Interviewer: The target is a DUF4829 domain-containing protein from Actinomadura.

Target sequence: MTGAESVPPTSSPPGDLPTPDRADGRNATALAKAALTVMYRVDSTSDTGLRDAKLRAARYLTADYKAEVATEPVQYIPEEWRRHRAYIAVHLKPIQPEEGAPSDGATTAYRQWQLRTTPTGRDGWRGDPHNFVVYMELTRSSRHAPWRVSNVSAVNDN

Starting minibinder sequence: MEAKEIFDEPTEEQKAEIRKAVREAAKMGIGGAAEFYRRVKKIAPDMTQAQAVFIFQYLKRLMR

In silico complex, binder last:
Amino acid sequence: MTGAESVPPTSSPPGDLPTPDRADGRNATALAKAALTVMYRVDSTSDTGLRDAKLRAARYLTADYKAEVATEPVQYIPEEWRRHRAYIAVHLKPIQPEEGAPSDGATTAYRQWQLRTTPTGRDGWRGDPHNFVVYMELTRSSRHAPWRVSNVSAVNDN
Amino acid sequence: MEAKEIFDEPTEEQKAEIRKAVREAAKMGIGGAAEFYRRVKKIAPDMTQAQAVFIFQYLKRLMR
């Protein structure tokens, strides 16, 4: 019986993310980083799957992309994560655009990241980490409007 | 980004294959962008992963 020593994590769950106005929305890189961090910070104690974490990032997304995310197939959290009350530790590293990647424009921007996710149990358990290359599109309605994330795709990189 | 530029004026059969790849990859959720890249690389062998992923995102929006 181990229910007596649920130790709170020291650095997660998320509670102190940069706000869009602190990141100011005019900085596409900062907005993208904040959005991606929230989107992947799945918490098995509150979420059914990845889609729930993506929708927690709603304030960083365009309305159209938020609507698209809401219709995605549910990707269920593994039962093992639930047994450990796990959340995802997120580590991001910006990477240089590959040749052939689209260039930024006045109302569109493109970012690429290396993402490492580590399922992290509240009981000290650690799941296998996964690495992804993440491709992000950001848009704004005009050069004076704040940036918002309009698409995210991740490709497994082991 | 222009699909015509990336796929080099695809045939009608190739366009149908691309649309099918988008629909099937979108249904996968996680892993869909990688699956799209795998499928369309035979149509456009010089396509980079970035090109494939960004065009997948674009086509998904067009096709819903």

Designer: Every structure and every effect on binding discussed here comes from computational prediction, not from measurement.

Interviewer: The first candidate is Q49E, in the binder's fourth helix. What does Gln49 touch, and what happens?

Designer: Gln49 hydrogen-bonds to the target's Tyr135 and rests against that ring and Val155. The replacement is predicted to destabilize the complex severely, leaving no reliable binding pose. Glutamate has nearly the same shape but a negative charge, which the target's nearby Glu98 probably repels. The starting design remains our template, the best so far and the basis for each new candidate.

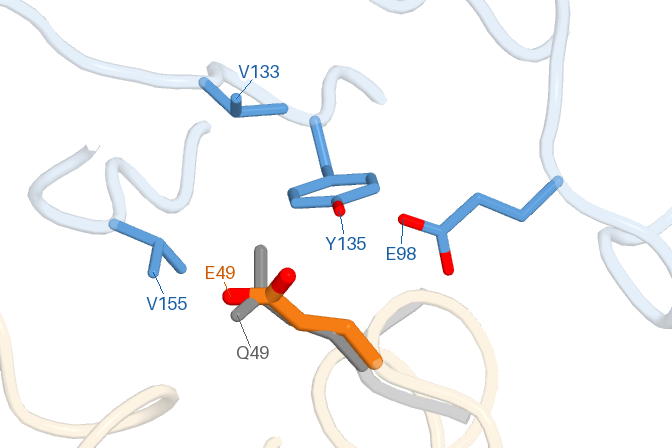
Q49E near the target's Glu98, Tyr135 and Val155, with the old side chain gray, the new one orange and target residues blue. Here and below, any dashes link polar atoms that lie close in one sampled model; the text counts only contacts that most of the models share.

Interviewer: What about A34L, in the third helix?

Designer: Ala34 only grazes the target's Val155. Leucine is predicted to be harmful, and the binder's placement becomes uncertain. There may be too little room for a larger side chain.

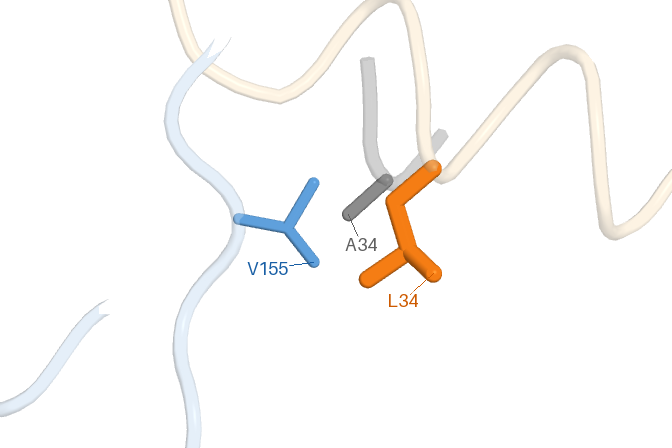
A34L beside the target's Val155.

Interviewer: Back in the fourth helix, how does V53Y fare?

Designer: Val53 sits against Tyr135, on one of the target's strands. The prediction is strongly destabilizing, with no trustworthy arrangement of the two chains. I suspect the bulky ring cannot fit between the helix and the target's strands.

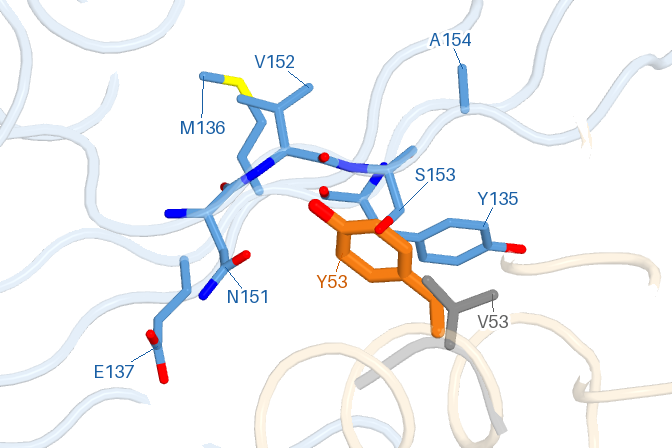
V53Y laid onto the template's pose, with the target's Tyr135, Asn151 and Ser153 among the residues drawn.

Interviewer: And Q57K, one turn along?

Designer: Gln57 hydrogen-bonds to the target's Ser153 and the backbone of Tyr135, and it touches Asn151. Lysine is predicted to be very harmful, and no dependable pose emerges. This position lies close against the strands, where a charged group might be shut off from water without adequate compensation.

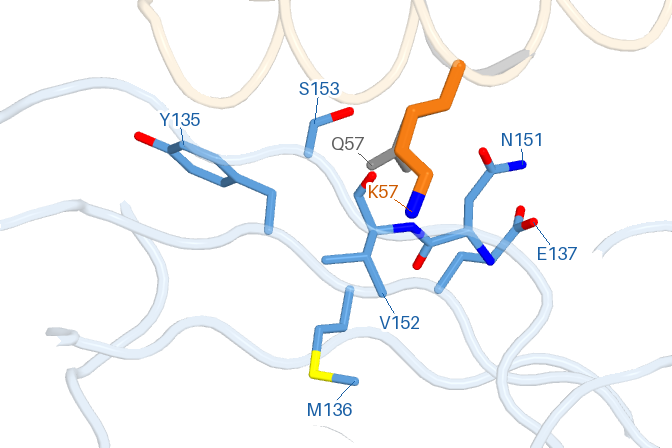
Q57K laid onto the template's pose, near the target's Tyr135, Glu137, Asn151 and Ser153.

Interviewer: What does V53L do?

Designer: It exchanges the valine touching the target's Tyr135 for another hydrophobic residue, and it is predicted to destabilize the complex greatly. The binder has no clear docking position, so hydrophobicity alone seems insufficient. Valine branches at the beta carbon, next to the backbone, whereas leucine branches farther out, perhaps where space is tight.

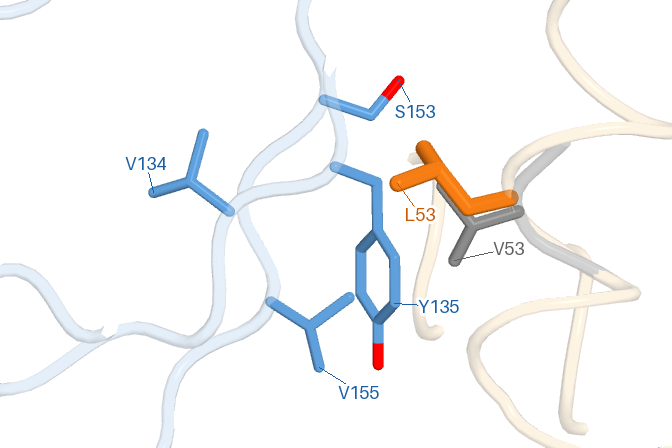
V53L laid onto the template's pose, near the target's Tyr135, Ser153 and Val155.

Interviewer: How about its neighbor, with F54H?

Designer: Phe54 nestles among the target's Ala101 and Pro102, in a loop, and Tyr110 and Tyr135, on strands. Histidine is predicted to be harmful, and the pose can no longer be trusted. It keeps a flat ring, but a smaller, more polar one, which probably suits this hydrophobic patch less well.

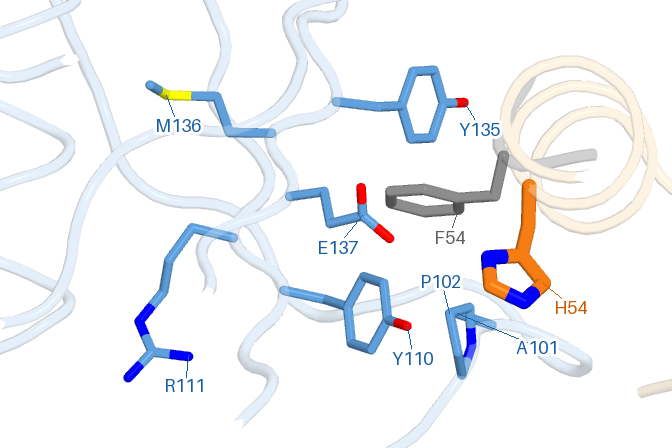
F54H among the target's Ala101, Pro102, Tyr110 and Tyr135.

Interviewer: What does histidine do at position 49, as Q49H?

Designer: It displaces the glutamine that contacts the target's Tyr135 and Val155. A large destabilization is predicted, without a credible pose. Histidine is stiffer and mostly uncharged, so it may neither reproduce glutamine's hydrogen bond nor attract the target's Glu98.

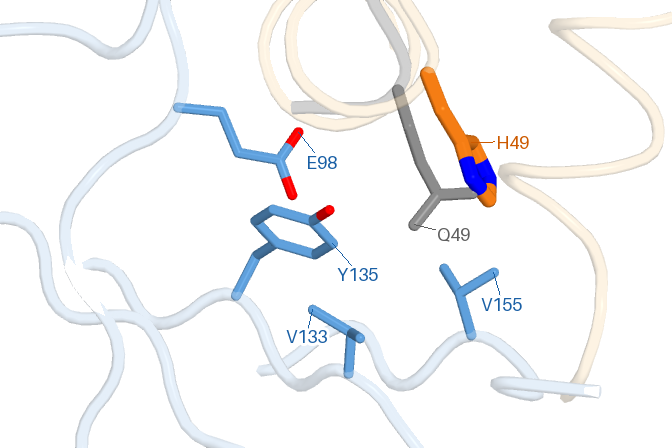
Q49H near the target's Glu98, Tyr135 and Val155.

Interviewer: The next candidate combines K27L and F54I.

Designer: Lys27, in a binder loop, just brushes the target's Pro73, while Phe54 fills the patch between Pro102 and the two tyrosines. Together the replacements are predicted to be very harmful, and the docking is unresolved. Losing the aromatic ring is a plausible cause, but this pair cannot assign the blame.

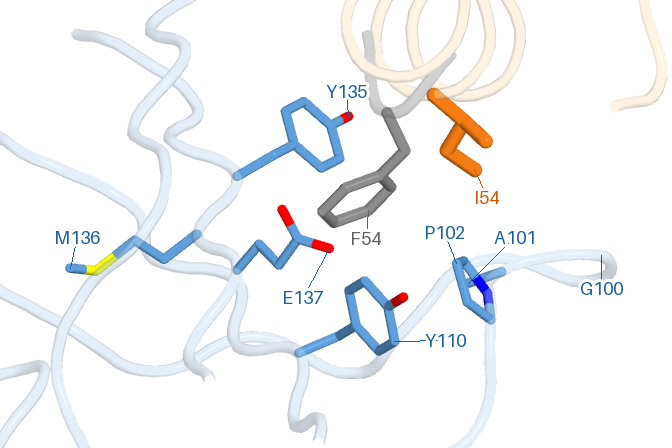
F54I among the target's Ala101, Pro102, Tyr110 and Tyr135.

Interviewer: What happens with Q49K?

Designer: Again we start from glutamine's hydrogen bond to the target's Tyr135 and its contact with Val155. Lysine is predicted to stabilize the complex, and this candidate becomes the template. Lys49 lies against Tyr135, but the hydrogen bond and the Val155 contact are gone, and the binder's Ala50 also loses touch with Tyr135. Those contacts don't explain the gain. My inference is that a positive charge suits the surroundings of the target's Glu98, even without a salt bridge.

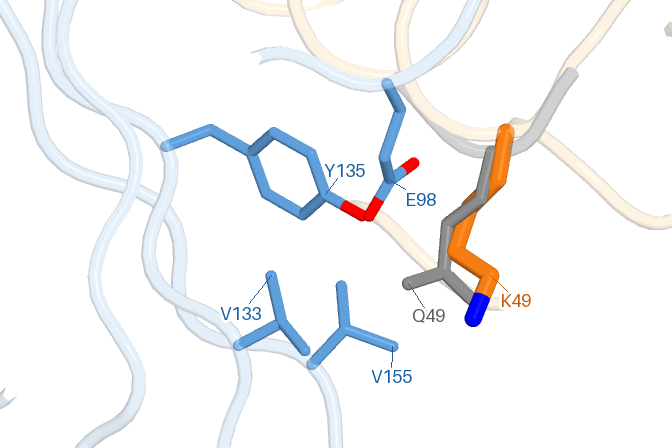
Q49K near the target's Glu98, Tyr135 and Val155.

Interviewer: Then K49R and V53I come together.

Designer: Lys49 and Val53 both lean on the target's Tyr135. The pair is predicted to be helpful, so both enter the template. Arg49 forms a salt bridge with Glu98, hydrogen-bonds to Tyr135 and reaches Val155, while Ile53 keeps the Tyr135 contact. Elsewhere, the binder's Lys60 settles against the target's Glu68, and its Met1 leaves Pro102. Arginine's guanidinium can serve several partners at once, and isoleucine retains valine's beta branch, unlike leucine or tyrosine. Both ideas are plausible, but neither replacement can be credited separately.

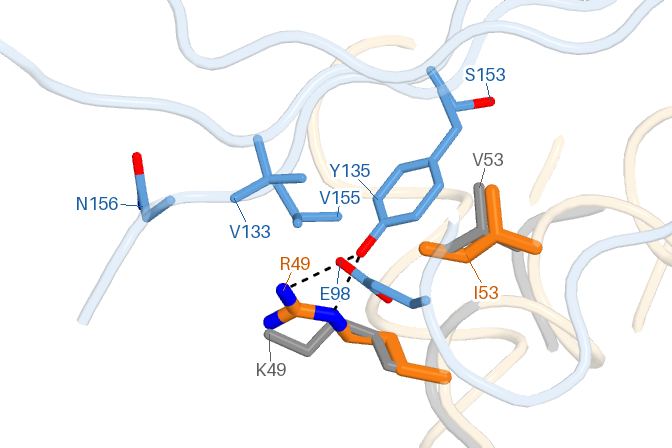
K49R and V53I with the target's Glu98, Tyr135, Ser153 and Val155.

Interviewer: What about A25V, in the second helix?

Designer: Ala25 has no lasting contact with the target. Valine is predicted to stabilize the complex and is carried forward, although it makes no steady contact either. The binder's Met1 gains a backbone-to-backbone hydrogen bond with the target's Ser103, Gln57 now touches Glu137, and Arg61 touches Thr139, while Lys60 no longer rests against Glu68. Valine might adjust the binder's internal packing, but the contacts offer no direct explanation.

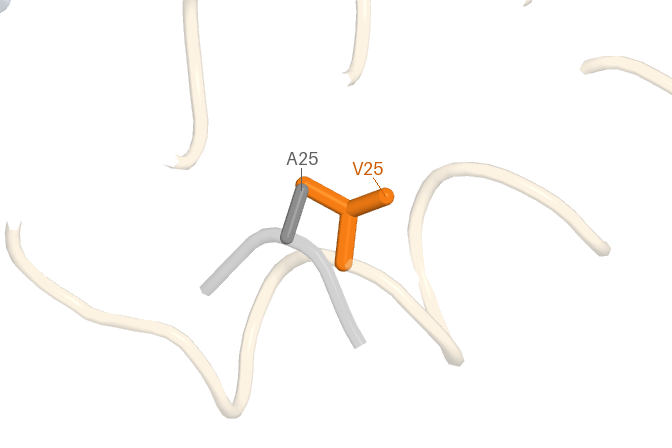
A25V, with no target residue close enough to be drawn.

Interviewer: And F54I by itself, on this template?

Designer: Phe54 now touches the target's Ala101, Pro102, Tyr110, Gln112 and Tyr135. Isoleucine is predicted to be severely harmful, with no convincing pose. So this replacement can do the damage without K27L, at least in this background. Taken with the histidine result, it suggests that the site needs a ring that is both broad and nonpolar.

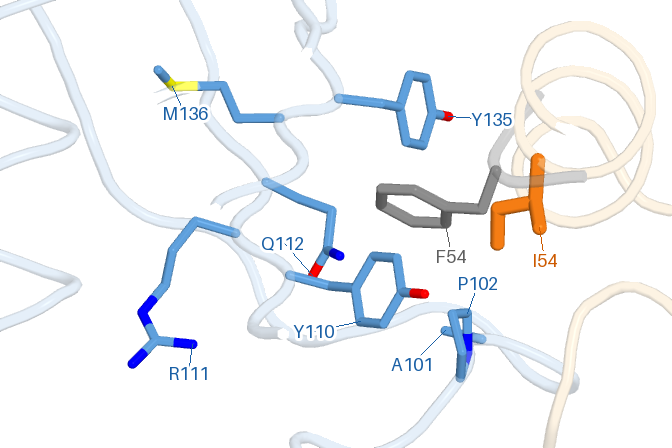
F54I near the target's Pro102, Tyr110, Gln112 and Tyr135.

Interviewer: How does Q57L turn out?

Designer: Gln57 still hydrogen-bonds to the target's Ser153 and Tyr135 backbone, and it lies against Glu137 and Asn151. Leucine is predicted to be helpful and joins the template. It fits against Tyr135, Met136, Glu137 and Asn151, and its backbone hydrogen-bonds to Asn151. The binder's Glu2 also gains a hydrogen bond and close contact with the target's Tyr110. Glutamine's hydrogen bonds appear dispensable, and snug, uncharged packing seems to matter more, which would also fit the lysine result.

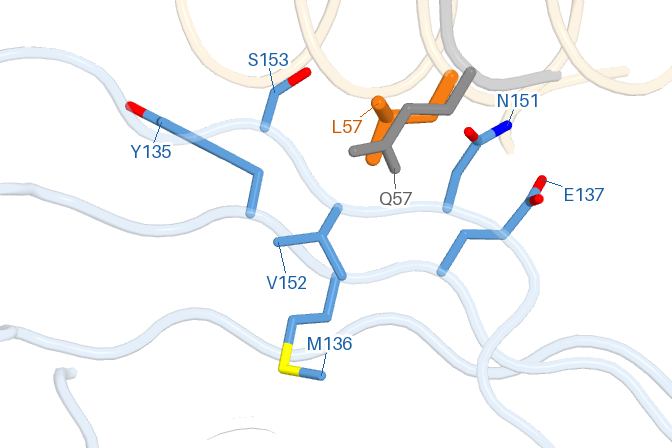
Q57L with the target's Tyr135, Met136, Glu137, Asn151 and Ser153.

Interviewer: What does I30P do?

Designer: Ile30, in a binder loop, touches the target's Gln75. Proline is predicted to destabilize the complex strongly. It still touches Gln75, and the binder's Phe54 gains contact with Ala101, but its Glu2 loses Gly105 and Tyr110, including the hydrogen bond. Proline restricts the backbone and could distort the loop enough to shift the binder, though the local contact doesn't explain the loss.

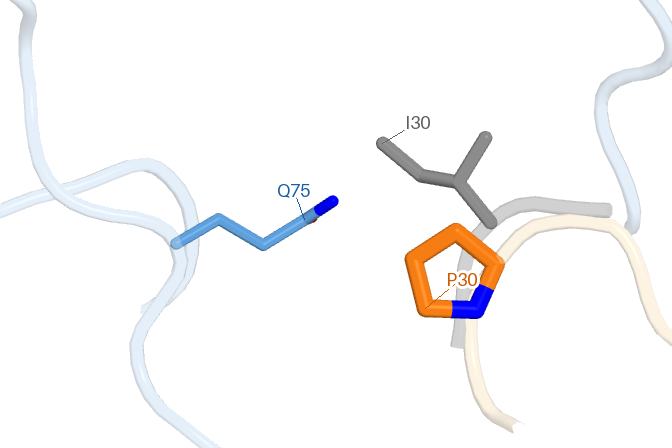
I30P beside the target's Gln75.

Interviewer: Next, V22A is paired with A50S.

Designer: Val22, in the second helix, makes no steady target contact, and Ala50, in the fourth, sits against the target's Glu98 and Ala101. The pair is predicted to be harmless but brings no clear gain, so the template stays. Ala22 remains out of contact. Ser50 hydrogen-bonds to Gln112 and, through its backbone, to Glu98. The binder's Ala3 picks up Pro102, and its Gln51 hydrogen-bonds to the Gly100 backbone. However, Arg49 loses its salt bridge with Glu98, and Thr48 loses its hold on Glu99. The gains and losses may simply cancel.

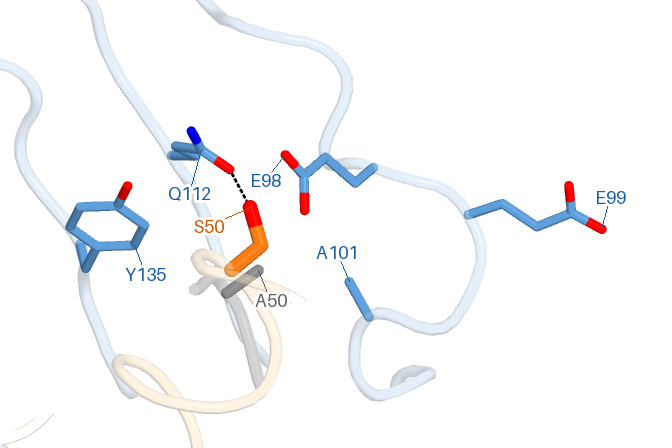
A50S near the target's Glu98, Glu99, Ala101 and Gln112.

Interviewer: And P10A?

Designer: Pro10 lies in a binder loop with no regular target contact. Predicted stability is essentially unchanged, and the replacement is not kept. Ala10 also stays clear of the target, and the only new contact is between the binder's Ala3 and the target's Pro102. This loop apparently can do without proline's rigidity.

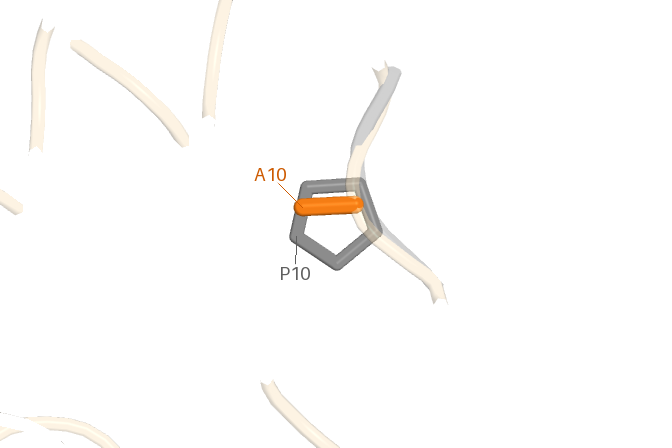
P10A, with no target residue near enough to be drawn.

Interviewer: What about Q51L, in the fourth helix?

Designer: Gln51 rests against Gly100 in the target's loop. Leucine is predicted to be very harmful. It touches Pro102 instead, as does the binder's Ala3, while Met1 makes a backbone hydrogen bond to Ser103 and Phe54 gains Ala101. Meanwhile, the binder's Glu2 and Ala3 both lose their hydrogen bonds to the target's Tyr110. Leucine may change how the loop is seated and disturb the binder's N-terminus. I30P also loses the Glu2 bond, which hints that this anchor matters.

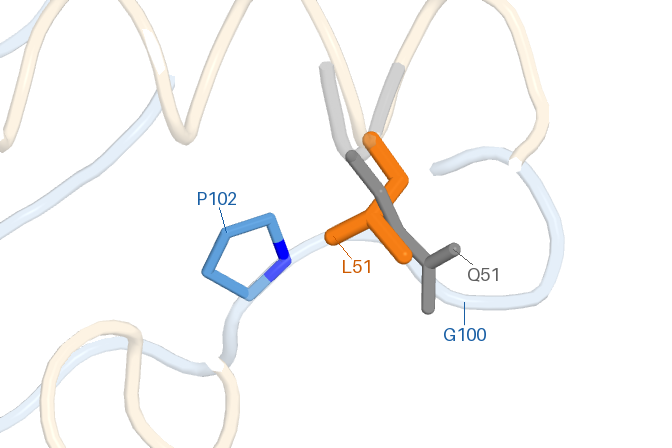
Q51L beside the target's Gly100 and Pro102.

Interviewer: Which design comes out best overall?

Designer: The template carrying A25V, Q49R, V53I and Q57L. It is predicted to form a much more stable complex than the starting design, with a confidently modelled interface.

Final sequence: MEAKEIFDEPTEEQKAEIRKAVREVAKMGIGGAAEFYRRVKKIAPDMTRAQAIFIFLYLKRLMR

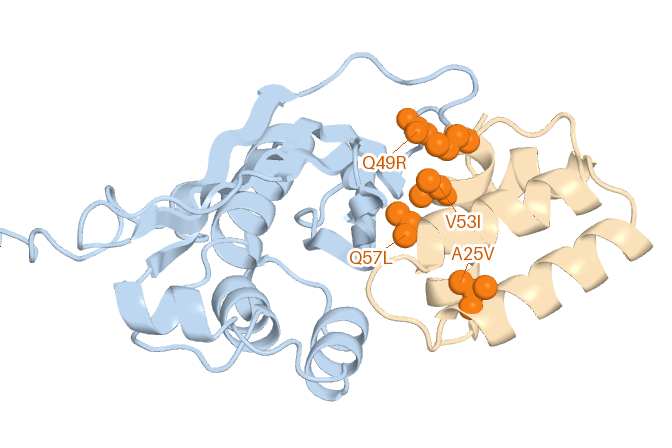
The final complex, with the target pale blue, the binder pale orange and side chains that differ from the start as orange spheres.

Interviewer: So what does this target want from a binder?

Designer: The predictions favor a helix laid around the target's Tyr135, with binder positions 49, 53, 54 and 57 carrying the interface. They favor a long, positive side chain at 49, near the target's Glu98, and a beta-branched hydrophobic one at 53. Position 54 does best with phenylalanine, between the target's Pro102 and tyrosines, and 57 with leucine against the strands. Valine is favored at 25, for reasons that remain unclear.

Around that core, the modelled binder holds the target's Tyr110 through Glu2 and Ala3, and its Arg61 and Arg64 form salt bridges with the target's Glu137 and Glu68, though none of these binder residues is tested by replacement.

The predictions argue against glutamate or histidine at 49, leucine or tyrosine at 53, histidine or isoleucine at 54, and lysine at 57. They also disfavor proline at 30 and leucine at 34 or 51, so added hydrophobic bulk is expected to help only where its shape fits.